Shaping a minibinder against nicotinamide-nucleotide amidase

The surface that our binder covers on bacterial nicotinamide-nucleotide amidase has two parts. One is the target's N-terminal segment, a tail leading into a short strand whose backbone is available for pairing. The other is a neighbouring patch made mostly of loops, rich in proline and glycine.

The target sequence is: MPAKSVNFSTDPIPSDRQLTQLAEKLARQLAEKSLAIVTAESCTGGWIAQTLTAVAGSSVWFDRGFVTYSNQAKQDMLGVADETLQQHGAVSKQVVQEMAQGALNNSPAQLAVSVSGIAGPGGGSTDKPVGTVWFGWCRQGSDAYCEHKQFNGDREAIRRQAVAHALQGLLDLASA

The starting design, a minibinder of 71 residues, is: PIIYVNKDVDLGDGYTLILYLELDPQANLLRQVIILKRNDDPDDSREVPARVRVRMEPDEGRTLTVTEEDQ

Backbone model:
């Protein structure tokens, strides 16, 4: 009996040039609309902010970002509730919602993105395998929009895809 | 480096296989976790002892072929 086989495609891993292009598109929208952004990063380690600040003139629309690499940092810097972390874990809808809202509350920005995920190696579970990344996007005065993705690849590829997805969501939010 | 693969495979009979694979850079399978899930009950899932082989197609890695082994 022939073995069953399944073919499926993987999404391409974003290049550095593609990340730069996303940030440049976002910068044009932010400038046109006189909007500023703030970042709240965990698994991306500051890579979103680095990509943004590589754009010339970014100080006009980017004042600060937060790197909250521990649960304590999420609480101290962004006011994420201890109960939320205990009940849902750091990689959750509820935590990225509070991270995004906390980033807005602690900045002059109108738009926020938050990212918390499992880039590996290790740290995954059946519930939240390596490659699971939660995102929050929030406009000041509104509830956050949250979603999660299951990324493929090694640690660098997972983090890179998370950066691109965070930037795309900011672009969508700024364009609305 | 470990390359992680997360994929859902619709079996077409009301069930989905969820593949969590760990590969090396040459696409050799290092570890697998395969979960059978009922499409109409997200809480009804279980790990199954299926064996698979993974091949990266010569399309710059855009396509993975996962084959159930009969061993």

At the outset, the binder's sixth strand pairs with the N-terminal segment, from target K4 to T10. Its first strand touches both parts of the site, meeting target V6 and F8 as well as the loops around P121, V130 and G153.

All structures here, and all verdicts on binding, are computed rather than measured. Each trial alters the best design so far, called the parent, and is compared with it.

In the first trial, Y20->R renders the binder stickier toward the target, according to the prediction. Position 20 lies in the binder's second strand, where tyrosine rests against target P129. Arginine keeps that contact, plausibly because its long hydrocarbon stem can lie along a proline ring. Elsewhere, binder L11 reaches target P2, and binder D70 forms a salt bridge with target K4, so the benefit may be partly indirect. R20 is carried forward.

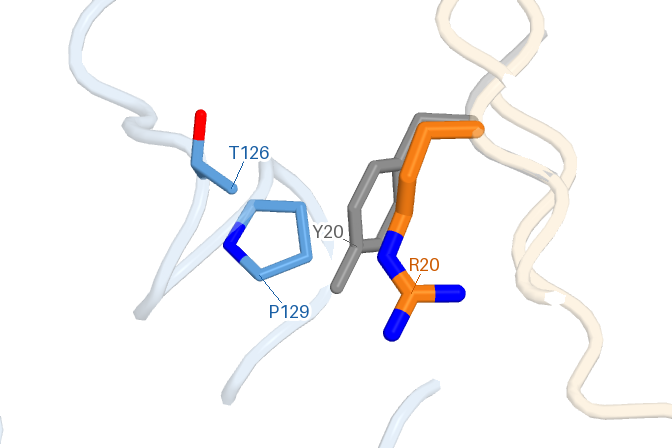
Y20->R near target T126 and P129, with the old side chain in gray, the new one in orange and target residues in blue. Only one of the repeated predictions is pictured each time, with dashes for its possible hydrogen bonds; only those that persist from model to model count as bonds in the text.

The second trial, V66->S, is likely a large setback. In the parent, this sixth-strand valine pairs its backbone with target V6 and leans on target F8. With serine, no reliable bound arrangement emerges. Serine has the same backbone groups, but it is small, polar and less inclined to form a strand, which may undermine both packing and pairing. The parent keeps V66.

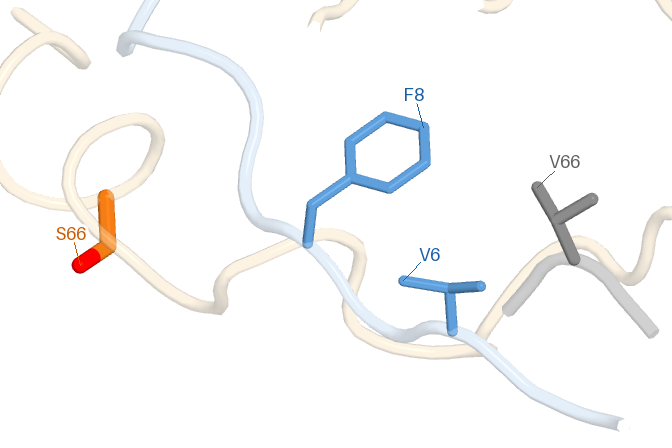
V66->S laid onto the parent's pose, with target V6 and F8.

As a result of L11->I and E69->F, made together in the third trial, predicted affinity increases. In the first strand, position 11 trades its contact with target P2 for a backbone hydrogen bond to target K4. In the binder's tail, E69 has no lasting partner, whereas phenylalanine just grazes target A3. Binder V5 gains target T10, binder L19 takes over from V66 against target F8, and the salt bridge to target K4 passes from binder D70 to D13. This trial alone cannot divide the credit, and both changes enter the parent.

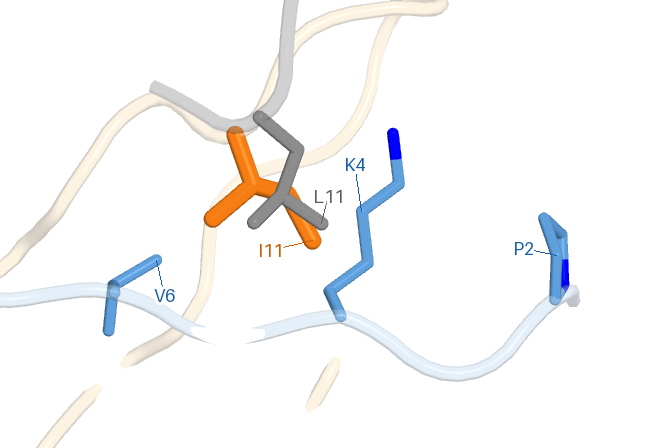
L11->I with target P2, K4 and V6.

The fourth trial tests R62->F against the target and gives a computed gain in affinity. Arginine and phenylalanine make the same hydrogen bonds to target T10, through the backbone of the sixth strand, so the local contacts do not explain the gain. The new contact lies further along, between binder F69 and target V6. F62 is kept.

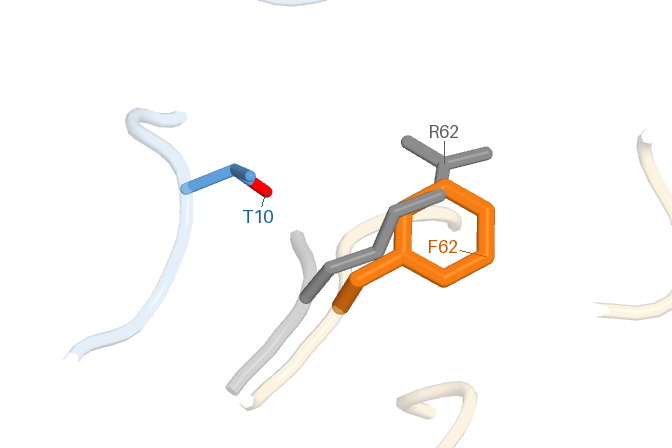
R62->F beside target T10.

In the model of the fifth trial, I2->K, Y4->M, V5->H and F69->D appear to leave the binder far worse at binding the target. In the parent, I2 only brushes target G153 and D154, but Y4 lies against target P121 and V130 and hydrogen bonds to the backbone of G122 and G153. Binder V5 sits on target F8 and T10, and binder F69 on target K4 and V6. The variant cannot be placed with confidence. Much nonpolar surface is altered at once, so we cannot blame any one change, and none is kept.

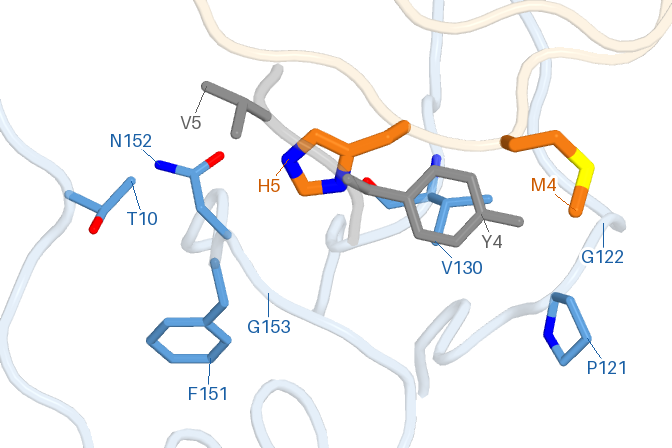
Y4->M and V5->H superimposed on the parent's pose, with target T10, P121, G122, V130, F151, N152 and G153.

Taken alone in the sixth trial, V5->H is predicted to render the binder much less sticky toward the target. Valine's fit against target F8 and T10 gives way to a complex with no dependable structure. Histidine is larger and more polar, and probably suits this spot poorly. This change could by itself account for the previous result, though that does not clear the other three. V5 stays.

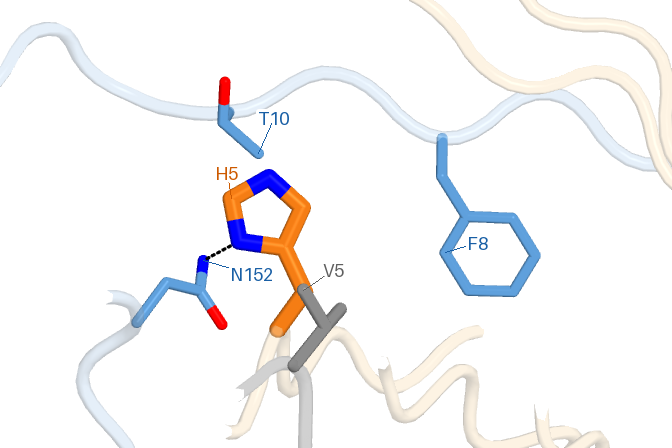
V5->H with target F8, T10 and N152.

V5->T, the seventh trial, is likely a severe setback. Threonine has nearly the shape of valine, with a hydroxyl in place of one methyl, yet it loses target F8 and only skims T10 and N152. Binder N6 also lets go of target P129. New contacts from binder Y4 to the backbone of target P121, and from binder V9 to target F8, do not compensate. Since a polar residue fares badly here even at matching size, we infer that position 5 needs to be nonpolar. The parent is unchanged.

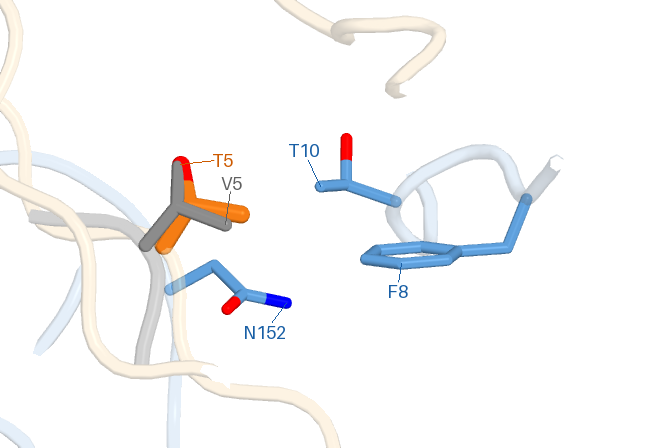
V5->T with target F8, T10 and N152.

With I11->L in the eighth trial, modelled affinity increases. Restoring leucine gives up the backbone hydrogen bond to target K4 and leaves only a faint touch on target V6, while binder F69 adds contact with target S5. The contacts at position 11 offer no clear reason for the gain. The result does suggest that E69->F was the useful half of the third trial, although the parent has since acquired F62. L11 goes forward.

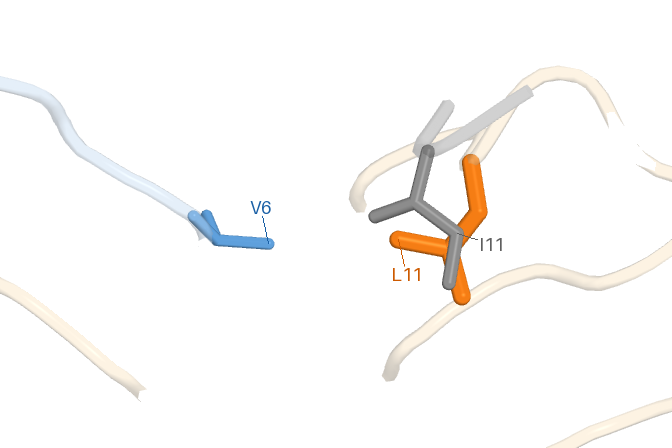
I11->L beside target V6.

The ninth trial, L64->V, shows essentially no change in computed affinity. Either residue pairs its backbone with target F8 and nestles against that side chain, so the smaller valine seems sufficient in this part of the sixth strand. The salt bridge from binder D13 to target K4 disappears at no evident cost. The parent retains L64.

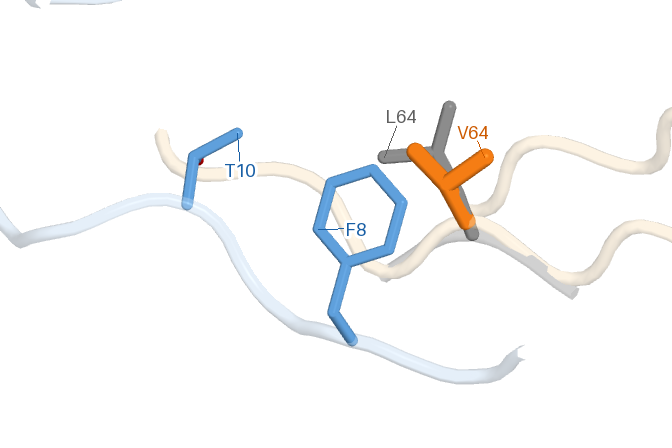
L64->V with target F8 and T10.

As modelled in the tenth trial, I2->Q, I3->E, N6->I and F62->Q appear to make the design a far poorer binder. No trustworthy pose is found. In the parent, I2 is marginal, I3 covers target G153, and F62 holds target T10 through its backbone. Binder N6 rests on target P129 and hydrogen bonds with target V130 and N152. A charge at position 3 or the loss of the amide at position 6 could each be costly, but the trial separates none of its changes. All are dropped.

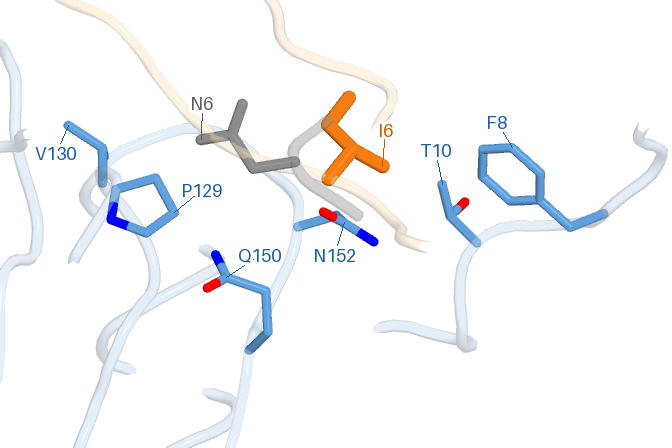
N6->I placed on the parent's pose, with target F8, T10, P129, V130, Q150 and N152.

In the eleventh trial, E60->G is expected to render the binder no more or less sticky toward the target. Neither glutamate nor glycine makes a persistent contact from this sixth-strand position, which probably explains why the side chain can go unmissed. The parent keeps E60.

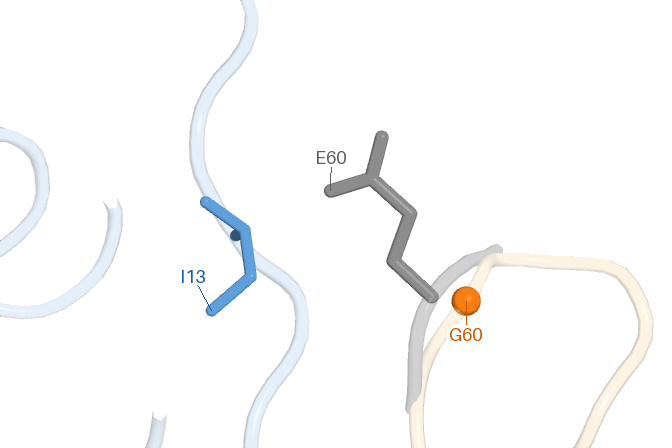
E60->G with target I13.

The twelfth trial combines P1->S, L19->V, T63->N and L64->V, and is likely an improvement. Binder position 1 still only grazes target D154, and position 19 still meets target F8. The sixth strand changes more. Where T63 hydrogen bonds to target S9, asparagine also reaches target N7 and the backbone of F8. Binder V64 keeps its hold on target F8 and adds a backbone hydrogen bond to N7. Elsewhere, binder V9, L11 and D13 settle against target F8, A3 and P2 respectively, and D13 loses its salt bridge.

An asparagine amide both donates and accepts hydrogen bonds, which suits these polar target residues. That makes T63->N an attractive explanation, especially as L64->V alone is neutral, but it is not tested separately. All four changes join the parent.

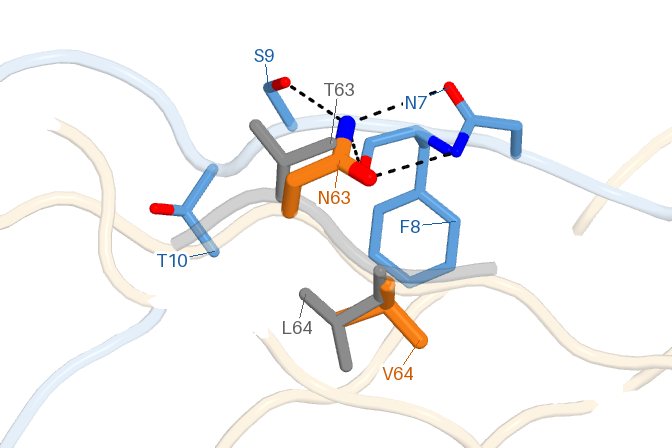
L64->V and T63->N with target N7, F8, S9 and T10.

As a result of Y4->F in the thirteenth trial, predicted affinity decreases sharply. Phenylalanine lacks only the tyrosine hydroxyl. Backbone pairing with target G153 survives, but the hydrogen bond to target G122 is gone, and the ring leaves target P121 and V130 for G153 and D154. Added packing of binder V66 on target V6 does not make up for this. The hydroxyl probably helps hold the ring in place among the loops. Y4 is retained.

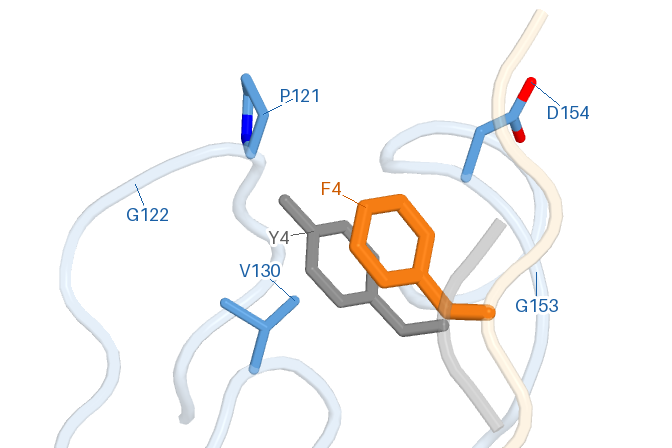
Y4->F with target P121, G122, V130, G153 and D154.

Y4->L, assessed against the target in the fourteenth trial, gives a large loss in computed affinity. This time the binder has no convincing placement at all. Leucine is shorter than tyrosine and has no polar tip to offer the backbone of target G122, so hydrophobic character alone seems insufficient here. Tyrosine again stays.

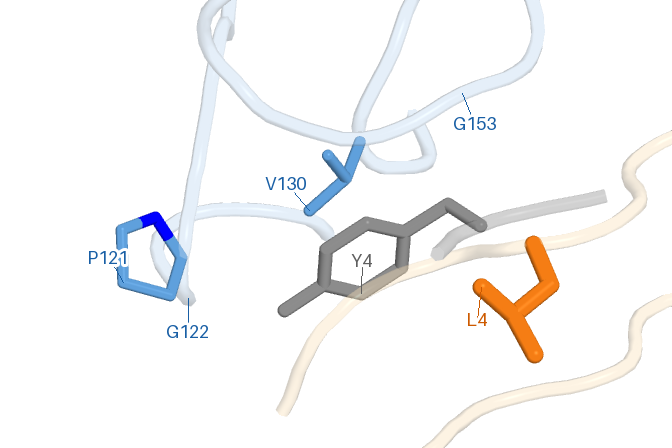
Y4->L overlaid on the parent's pose, with target P121, G122, V130 and G153.

In the fifteenth trial, G12->I, L36->Y, G61->Y and V66->W appear to leave the modelled binder much worse at engaging the target. The parent's G12 and G61 lightly touch target P2 and T10 respectively, its L36 lies against target M1, and its V66 pairs with target V6. The variant's pose is too uncertain to read. Every change adds bulk, and replacing glycines restricts the backbone, so crowding or strain is plausible, though we cannot say where. None is adopted.

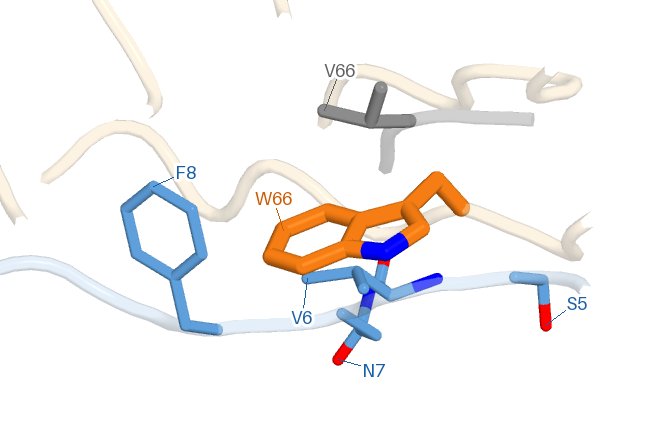
V66->W laid onto the parent's pose, with target S5, V6, N7 and F8.

In the sixteenth trial, Y4->N and T65->V are predicted to render the binder less sticky toward the target. Asparagine keeps target V130 and the pairing with G153, but loses P121 and G122. At binder position 65, valine touches target N7 without the hydrogen bond that threonine supplies. Binder V64 also loses its bond to target N7, and binder V9 leaves target F8. The loss is milder than with phenylalanine or leucine at position 4, perhaps because a polar residue is better tolerated there, but the second change clouds the comparison. Neither is kept.

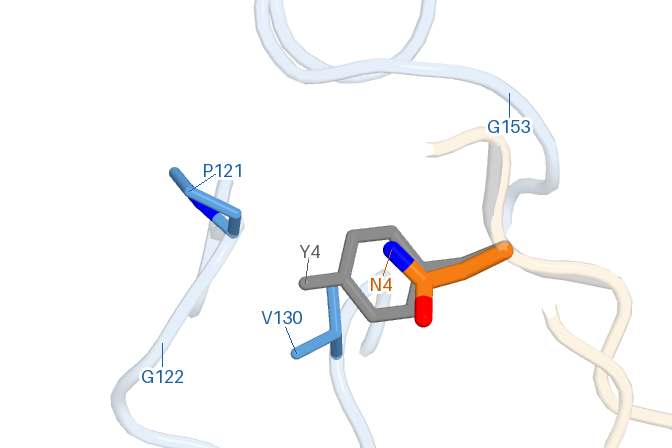
Y4->N with target P121, G122, V130 and G153.

D70->I, the seventeenth trial, is likely a wash. Aspartate in the binder's tail only brushes target M1 and K4, and isoleucine finds no stable partner. Binder D13 regains its salt bridge to target K4, which binder Q71 now also touches, while binder L11, D13 and L36 release target A3, P2 and M1. These peripheral contacts seem to be exchangeable at little cost. D70 remains.

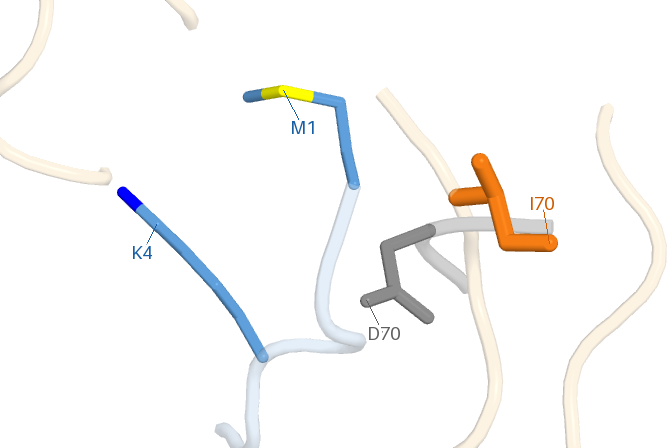
D70->I with target M1 and K4.

After N6->S and N63->D in the eighteenth trial, predicted affinity holds. Serine preserves the contacts with target P129, Q150 and N152, but not the hydrogen bond to the backbone of V130. Aspartate bonds to target S9 and gives up N7 and F8. Binder D13 swaps target P2 for the salt bridge with K4, and binder V9 and L11 lose target F8 and A3. Unless gains and losses cancel, the missing hydrogen bonds matter little, which cautions us against crediting N63 alone for the twelfth trial. The parent stands.

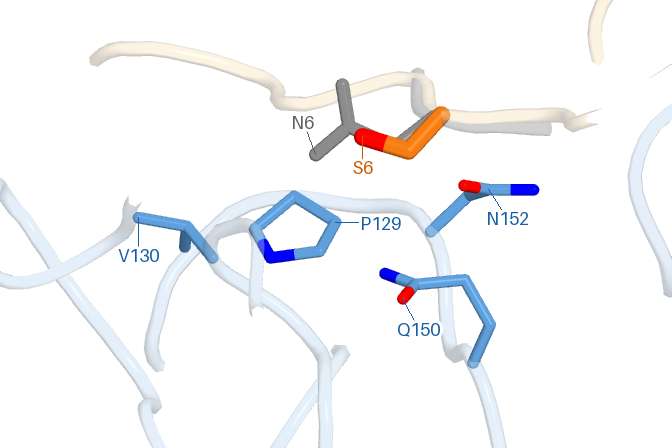
N6->S with target P129, V130, Q150 and N152.

The best design overall is therefore the one from the twelfth trial. It differs from the start by P1->S, L19->V, Y20->R, R62->F, T63->N, L64->V and E69->F. It is predicted to bind far better than the start, and its interface is modelled with confidence.

Its sequence is: SIIYVNKDVDLGDGYTLIVRLELDPQANLLRQVIILKRNDDPDDSREVPARVRVRMEPDEGFNVTVTEFDQ

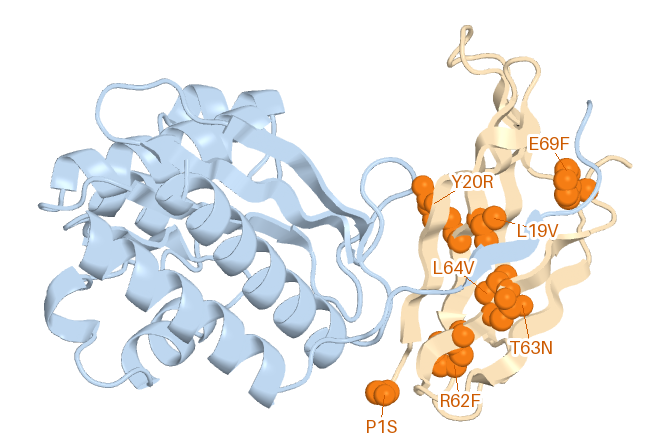
The whole final complex, with the target in pale blue, the binder in pale orange and the side chains that differ from the start as orange spheres.

What, then, does this target want from a binder? Along its N-terminal segment, the predictions favor backbone pairing through binder positions 62, 64 and 66, with compact nonpolar side chains at 5, 9, 19 and 64 gathered around target F8. Valine is strongly preferred to the polar replacements tried at 5 and 66, while either valine or leucine serves at 64. Small polar residues at 63 and 65 complement target N7 and S9, although no single bond there is shown to be essential.

At the loop patch, the predictions favor tyrosine at binder position 4, with its ring against target P121 and V130 and its hydroxyl directed to the backbone of G122. They also favor arginine at binder position 20, phenylalanine at 62, leucine over isoleucine at 11 and probably phenylalanine at 69, for less evident reasons. Positions 60 and 70 tolerate the changes tried. The things to avoid, by these predictions, are replacing the tyrosine at 4, putting polar side chains at 5 or 66, and adding bulk at several interface positions at once.